Scientist: The target is a DUF4440 domain-containing protein from Bacteroidota: MSSIILNEQKILDIENQLREAMQKSDVGILDQLLHDDLLFVLSDGEVITKEMDLETHRSGNLVLEEITSSIDSVKQIGENVVVTLSSKIKGKMLEQNFEGNFRYLRVWKMFDGQLKVIAGSCVAI

The starting nanobody, numbered sequentially along the chain, is: QVQLQESGGGLVQPGGSLRLSCAASGTRVVIHLMGWYRQAPGKERELVASINYLGITVYAESVEGRFTISRDNVKNTLYLQMNSLKPEDTAMYYCRDVDTGSWGQGTQVTVSS

In silico complex, binder last:
């Protein structure tokens, strides 16, 4: 019997790559980290696709100045890894400062040696 | 071609409520920075509320706690729920897609004493 175990450090590293890509609006890296069939439930309950998420980063009207994240839990379920984390986000929108706290859930799955997000949600906390 | 069409304005008594709608085509309200603006007679157009793709909202101080911006991805529509209306809220209200710079034609809200 064999098992494939993704260590917690690899999950921390990939989550950090995602956070940095979001903060920099790095669409190239986001395209690599997000699965094409991704569905994401936003804090207000709306569902977006990968294409929709990438377009919001291309627009440039939102500036994410600071994203501070802490992993709450990591669970491997077969080829999937379920991550929950808490993030504090600060930035500017229409020249007005905003900040918020969010709990995220993300599901990562391995595809040809690459971890990709296949589903997620966030809620305001 | 982005088109934004507001509706839901009207005459209301102080303390009343209205819900404005902004039907969009040629753009996706869920993935753009969207906003409601208003312009009272003799004043500059001002931001009332906005919402971005993360669901983060900001409100003008004068309306915070009374107004709620929201959207519906299926209907591609932006909303503004306005509660506890005051005469000072009387204005032409405009929907805006900030990312494209597009404006709607506006809908009049009049709060009469």
């Amino acid at each position: 019997m064999s098992s494939i175990i993704l260590n917690e450090q690899k999950i921390l590293d990939i989550e950090n790559q995602l956070r940095e890509a979001m903060q920099k609006s790095d669409v190239g890296i986001l395209d690599q980290l997000l699965h094409d069939d991704l569905l994401f439930v936003l804090s207000d309950g709306e569902v977006i696709t990968k294409e929709m998420d990438l377009e919001t980063h291309r627009s440039g009207n939102l500036v994410l100045e600071e994203i501070t994240s802490s992993i709450d839990s990591v669970k491997q379920i077969g080829e999937n890894v379920v991550v929950t984390l808490s993030s504090k986000i600060k930035g500017k929108m229409l020249e007005q400062n905003f900040e918020g706290n969010f709990r995220y859930l993300r599901v990562w799955k391995m595809f040809d040696g690459q971890l990709k997000v296949i589903a997620g949600s966030c809620v305001a906390i | 071609q982005v088109q934004l069409q507001e509706s839901g304005g009207g005459l209301v008594q102080p303390g009343g409520s209205l819900r404005l709608s902004c039907a969009a085509s040629g753009t996706r309200v869920v993935i753009h920075l969207m906003g409601w603006y208003r312009q009272a007679p003799g004043k500059e157009r001002e931001l009332v509320a906005s919402i971005n793709y993360l669901g983060i909202t900001v409100y003008a101080e004068s309306v915070e706690g009374r107004f709620t911006i929201s959207r519906d991805n299926v209907k591609n529509t932006l909303y503004l729920q306005m509660n506890s209306l005051k005469p000072e809220d009387t204005a032409m209200y405009y929907c805006r897609d900030v990312d494209t710079g597009s404006w709607g034609q506006g809908t009049q809200v009049t709060v009469s004493s």

Colleague: All structures and outcomes here are computed, so each verdict rests on a predicted interface rather than a laboratory measurement.

Scientist: What does Tyr53→Met do in the binder's CDR2? The tyrosine rests against the target's Thr56 and Leu62.

Colleague: The modelled interface improves, and this mutant becomes the parent sequence. Methionine keeps both contacts, while the binder's Asn73 trades a hydrogen bond to the target's Val47 backbone for packing on Glu46. A flexible, nonpolar chain may settle here more easily than a rigid ring.

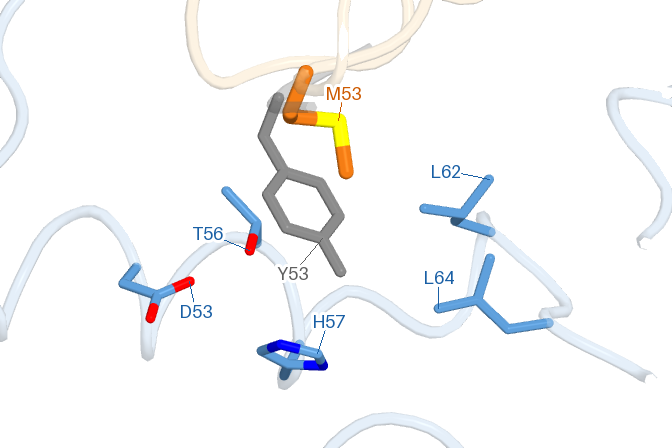
Tyr53→Met near target Thr56 and Leu62, with the old side chain gray, the new one orange and target residues blue. Only one of the repeated predictions is pictured each time, with dashes for its possible hydrogen bonds; the text counts only contacts that most of the models share.

Scientist: And Asn52→Met next door? That asparagine touches the target's Met93.

Colleague: Predicted binding is essentially unchanged, so the parent sequence stays. The new methionine reaches target Leu62 as well as Met93, but the binder's Met53 leaves Leu62 for target Leu42 and Ile48. The packing seems to be redistributed with no net gain.

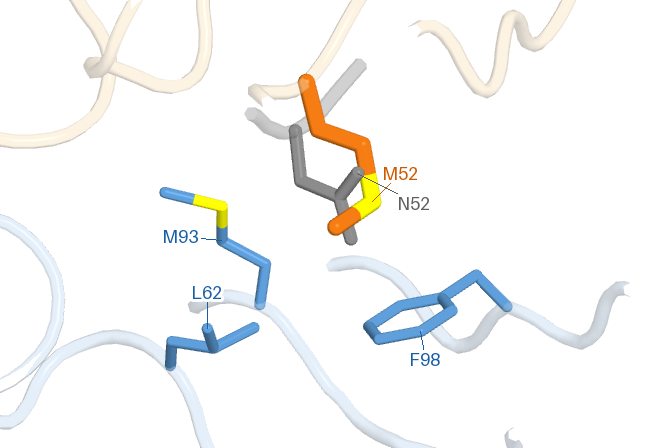
Asn52→Met beside target Leu62, Met93 and Phe98.

Scientist: In CDR1, Leu33 lies against the target's Asn61, Met93 and Leu94. What about Leu33→Tyr?

Colleague: It is predicted to diminish binding sharply and is dropped. The nanobody has no reliable placement, so there are no new contacts to interpret. Possibly a space that suits leucine cannot take a longer ring with a polar tip.

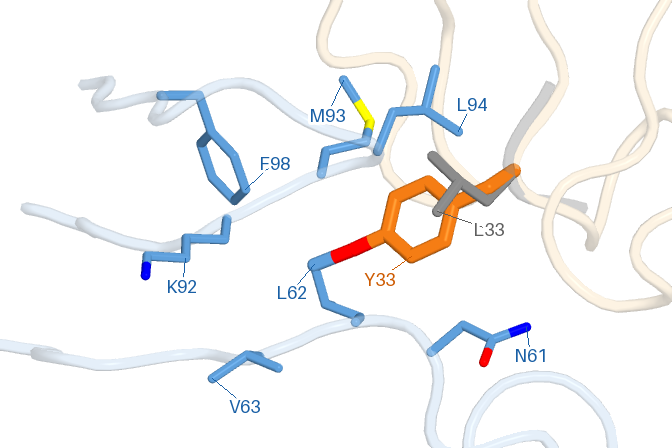
Leu33→Tyr with target Asn61, Met93 and Leu94.

Scientist: Back in CDR2, Leu54 touches the target's Ile89. How does Leu54→Tyr fare?

Colleague: The modelled interface improves greatly, making this the parent sequence. Tyrosine packs against target Leu42, Ile48, Thr56 and Leu62, and hydrogen-bonds to Asp53. The binder's Met53 moves over to Leu42 and Ile48, and its Ile56 gains Leu62, though Asp99 loses its hydrogen bond to target Asn61. Tyrosine probably suits this spot because its ring covers nonpolar surface while its hydroxyl reaches an acidic partner.

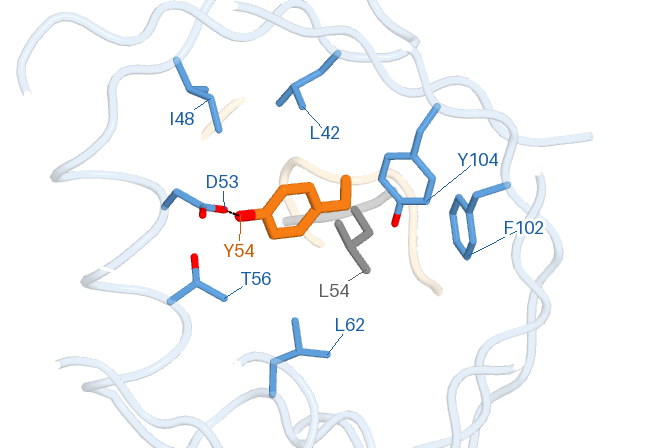
Leu54→Tyr among target Leu42, Ile48, Asp53, Thr56 and Leu62.

Scientist: Val58, also in CDR2, sits against the target's Met93, Gln96 and Phe98. What happens with Val58→Leu?

Colleague: That is computed to be strongly unfavorable, and valine stays. Leucine keeps Met93 and Gln96 but loses Phe98, and the nanobody shifts. Some new contacts form, but the binder's Arg28 loses its salt bridge to target Glu46, and Met53 leaves Leu42 and Ile48. The longer side chain may push a closely fitted surface out of register.

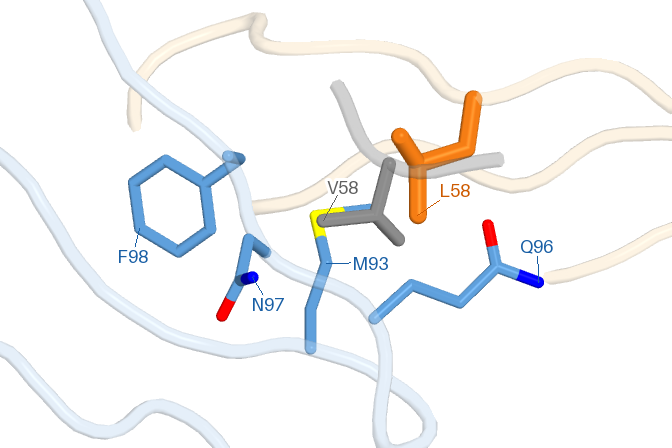
Val58→Leu beside target Met93, Gln96 and Phe98.

Scientist: Ser50 in CDR2 only grazes the target's Met93 and Leu94. What does Ser50→Asn give?

Colleague: The modelled interface deteriorates badly, so the change is left behind. Asparagine merely brushes target Gln96, and the binder repositions. Its Leu33 loses target Asn61, Leu47 loses Leu94, and the Arg28 salt bridge breaks. Its Asp72 also approaches the similarly charged Glu46. Serine's small size may be what lets its neighbors reach the target.

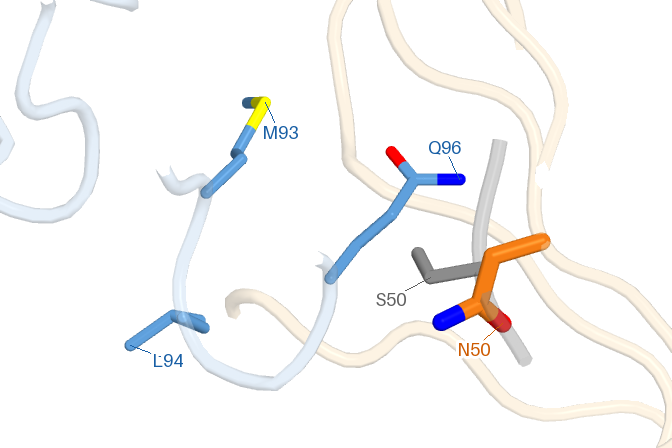
Ser50→Asn near target Met93, Leu94 and Gln96.

Scientist: What about Tyr54→Ile? The binder's tyrosine contacts target Leu42, Ile48, Thr56 and Leu62 and bonds to Asp53.

Colleague: A large drop in binding is predicted, and the parent sequence keeps tyrosine. Isoleucine retains only Leu42 and Ile48, and the binder's Arg28 loses its salt bridge. Being nonpolar is apparently not enough without the ring's reach and the hydroxyl.

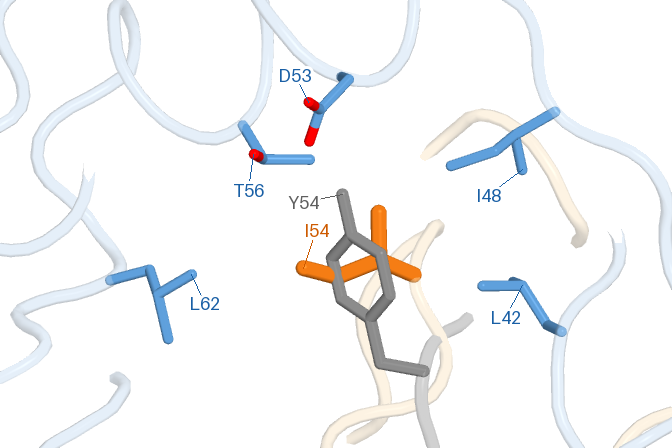
Tyr54→Ile with target Leu42, Ile48, Asp53 and Thr56.

Scientist: Consider Ile31→Trp + Ile51→Val + Ile56→Phe. In CDR1, Ile31 touches target Glu46 and Met52. In CDR2, Ile51 skims Met93, and Ile56 lies on Leu62, Met93 and Phe98.

Colleague: The combination is computed to be unfavorable and is not kept. Tryptophan holds Met52 but loses Glu46, valine still skims Met93, and phenylalanine adds target Phe102 to the existing contacts. The larger rings may fit less comfortably, but no single change can be blamed.

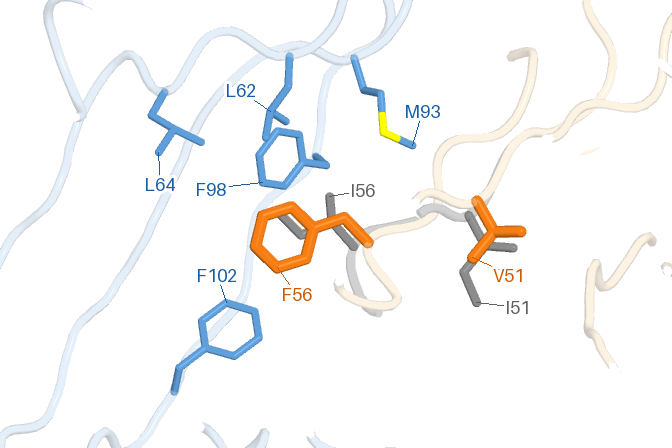
Ile56→Phe and Ile51→Val near target Leu62, Met93, Phe98 and Phe102.

Scientist: Gly55 in CDR2 has no consistent contact with the target. How does Gly55→Glu come out?

Colleague: It is predicted to boost binding and joins the parent sequence. The contacts don't explain why: the glutamate sits near the target's Asp44, another negative charge, and the binder's Tyr54 loses Leu62. Replacing a flexible glycine might steady the loop, but that is conjecture.

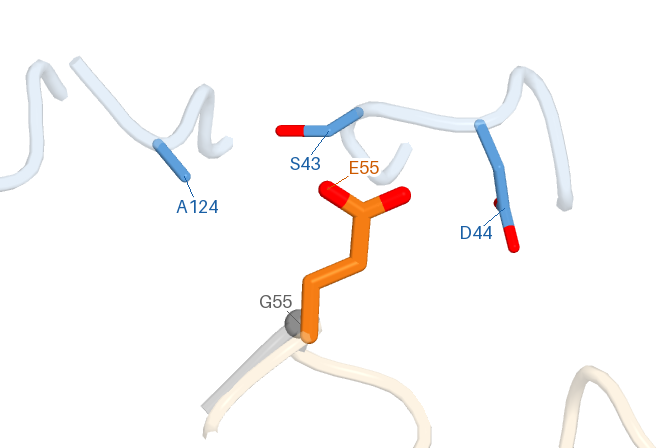
Gly55→Glu near target Ser43, Asp44 and Ala124.

Scientist: What of Arg28→Trp + Leu33→Tyr + Val58→Leu? Arg28 in CDR1 forms a salt bridge with target Glu46. Leu33 touches Asn61, Met93 and Leu94, and Val58 touches Met93, Gln96 and Phe98.

Colleague: The modelled interface deteriorates severely, and the parent sequence stands. No dependable binding arrangement emerges. The changes at 33 and 58 are each strongly unfavorable alone in the predictions, so this says little about Arg28, even though tryptophan cannot form its salt bridge.

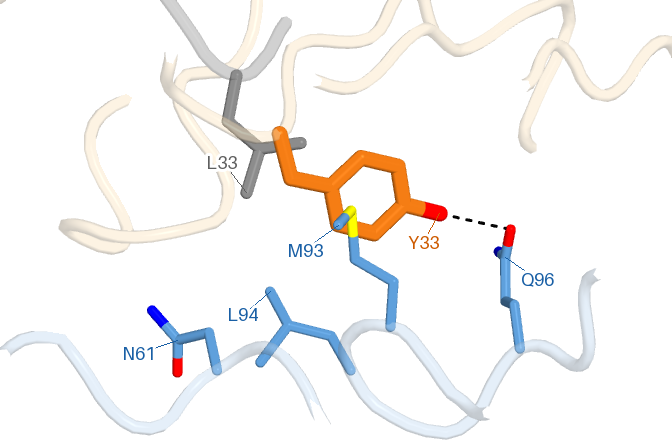
Leu33→Tyr, one of this mutant's changes, with target Asn61, Met93, Leu94 and Gln96.

Scientist: How about Val30→Ser + Ile31→Leu + Thr57→Ile? Both CDR1 residues contact target Glu46, Ile31 also meets Met52, and Thr57 in CDR2 lightly touches Met93 and Phe98.

Colleague: Together they are computed to be favorable, and all are carried forward. Serine stays against Glu46 and adds a hydrogen bond to it, while Leu31 and Ile57 keep their predecessors' contacts. A hydroxyl is a plausible partner for that carboxylate, but this mutant cannot show which change deserves the credit.

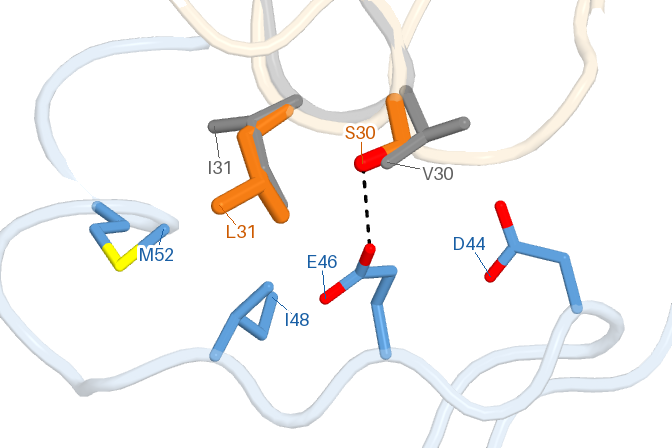
Ile31→Leu and Val30→Ser beside target Glu46, Ile48 and Met52.

Scientist: In this parent sequence, Tyr54 packs against target Leu42, Ile48 and Thr56 and bonds to Asp53. What does Tyr54→Ile do here?

Colleague: Again it is predicted to diminish binding greatly, and it is discarded. Isoleucine touches only Leu42. The binder's Glu55 gains a hydrogen bond to target Ser43, which apparently cannot make up for what the tyrosine provides.

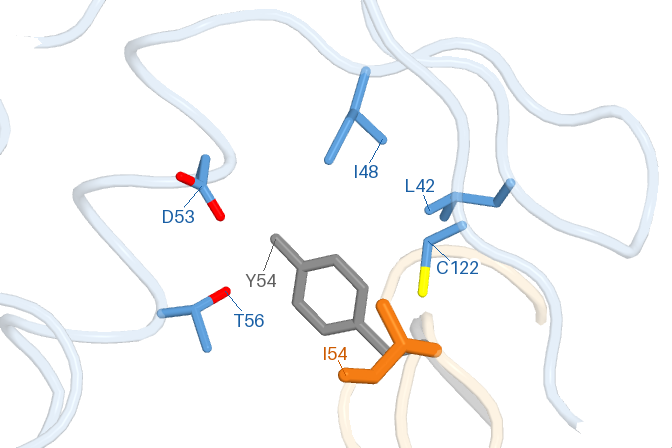
Tyr54→Ile in the updated binder, near target Leu42, Ile48, Asp53 and Thr56.

Scientist: And Ile51→Val + Tyr54→Arg + Ile56→Glu? Ile51 grazes target Met93, Tyr54 has the contacts just described, and Ile56 nestles against Leu62, Met93, Phe98 and Phe102.

Colleague: This mutant is computed to be highly unfavorable and is set aside. Its position on the target is too uncertain to assign contacts. Arginine could in principle pair with target Asp53, but placing charges at 54 and 56 against largely nonpolar surface is probably costly. Their separate effects are unknown.

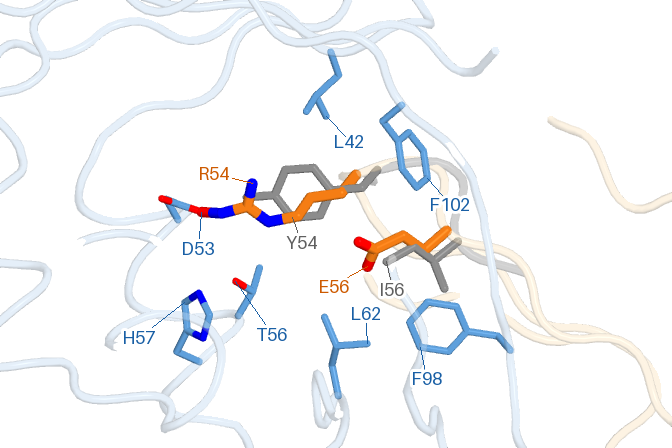
Tyr54→Arg and Ile56→Glu with target Leu42, Asp53, Leu62, Phe98 and Phe102.

Scientist: Tyr54→Leu would restore the binder's original residue, replacing the ring that meets target Leu42, Ile48, Thr56 and Asp53. What is the result?

Colleague: The modelled interface deteriorates, so tyrosine remains. Leucine makes only glancing contact with target Leu42, Leu62 and Phe102. The binder's Met53 picks up Thr56 and its Glu55 bonds to Ser43, but the Asp53 hydrogen bond is gone. Like isoleucine, leucine seems unable to match tyrosine's combination of packing and polar contact.

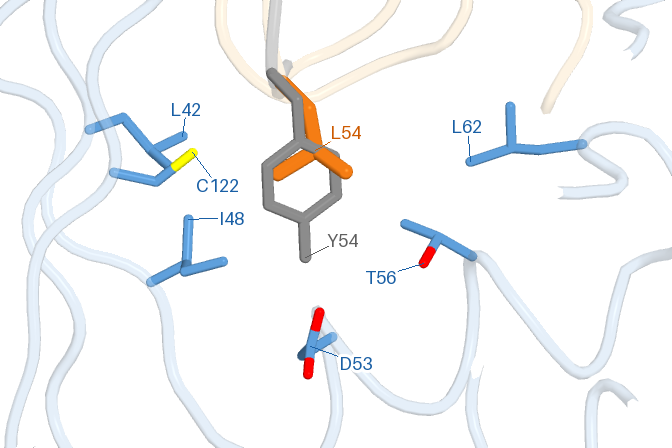
Tyr54→Leu among target Leu42, Ile48, Asp53 and Leu62.

Scientist: What happens with Ser50→Trp, where the binder's serine just brushes target Met93 and Leu94?

Colleague: Predicted binding falls steeply, and serine is retained. Tryptophan does pack against Met93, Leu94 and Gln96. However, the binder's Leu33 loses target Asn61, and both framework Leu47 and CDR3 Val98 lose Leu94. As with asparagine, a larger residue seems to disturb its neighbors, even when it makes contacts of its own.

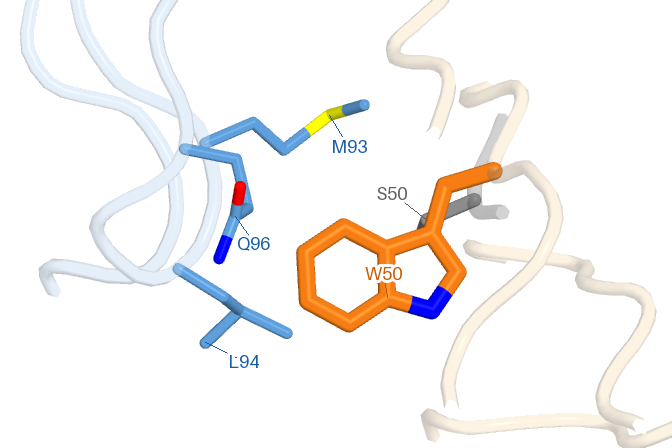
Ser50→Trp beside target Met93, Leu94 and Gln96.

Scientist: What about Ser30→Ala + Ile51→Asn + Ile57→Val? Ser30 hydrogen-bonds to target Glu46, Ile51 skims Met93, and Ile57 skims Met93 and Phe98.

Colleague: The modelled interface holds about level, and the parent sequence is unchanged. Alanine still touches Glu46 without the hydrogen bond, and the other changes keep their light contacts. Unless the effects offset one another, that bond is dispensable and these positions are fairly tolerant.

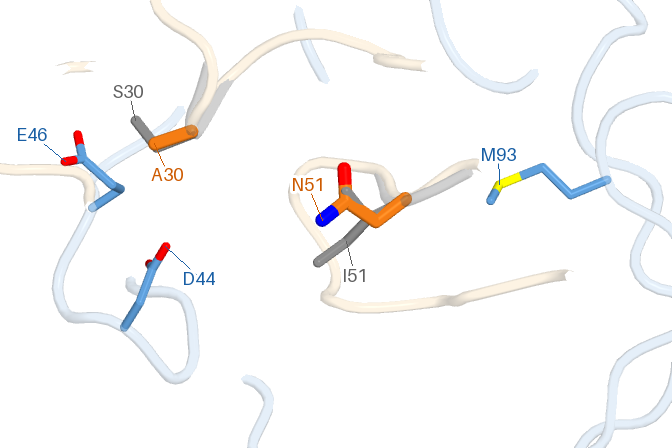
Ser30→Ala and Ile51→Asn near target Asp44, Glu46 and Met93.

Scientist: Which design comes out best overall?

Colleague: The one carrying Val30→Ser + Ile31→Leu + Tyr53→Met + Leu54→Tyr + Gly55→Glu + Thr57→Ile. Its interface is confidently modelled, and it is predicted to bind far better than the starting nanobody.

Its sequence is: QVQLQESGGGLVQPGGSLRLSCAASGTRVSLHLMGWYRQAPGKERELVASINMYEIIVYAESVEGRFTISRDNVKNTLYLQMNSLKPEDTAMYYCRDVDTGSWGQGTQVTVSS

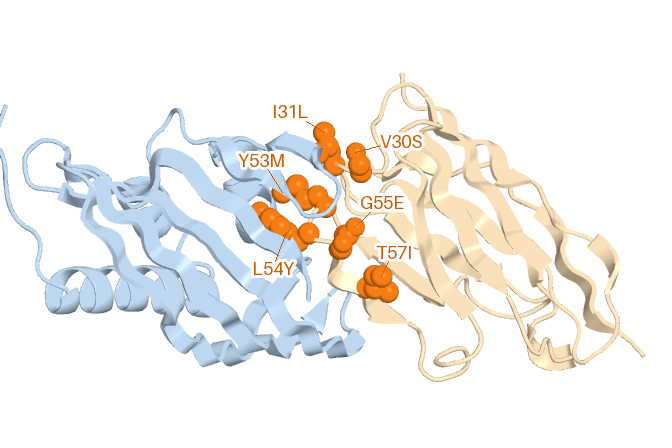
The whole final complex, with the target pale blue, the binder pale orange and side chains that differ from the start as orange spheres.

Scientist: So what does this target want from a binder?

Colleague: The predictions favor an interface carried mainly by CDR2. The clearest preference is tyrosine at binder position 54, covering target Leu42, Ile48 and Thr56 while hydrogen-bonding to Asp53. Methionine at 53 shares that nonpolar patch, and glutamate is favored over glycine at 55 for reasons that remain unclear.

The target's nonpolar surface around Met93, Leu94 and Phe98 appears to suit modest aliphatic side chains: the binder's Leu33, Ile56 and Val58, supported by Leu47 and Val98, with a small serine at 50. At the acidic edge, binder Arg28 pairs with Glu46 and Arg71 with Asp44, although neither pairing is tested alone. Positions 30, 51, 52 and 57 look more forgiving.

The predictions argue against enlarging residues 33, 50 or 58, swapping Tyr54 for an aliphatic residue, or putting charges at 54 and 56 together. They favor an added contact only when the surrounding fit survives it.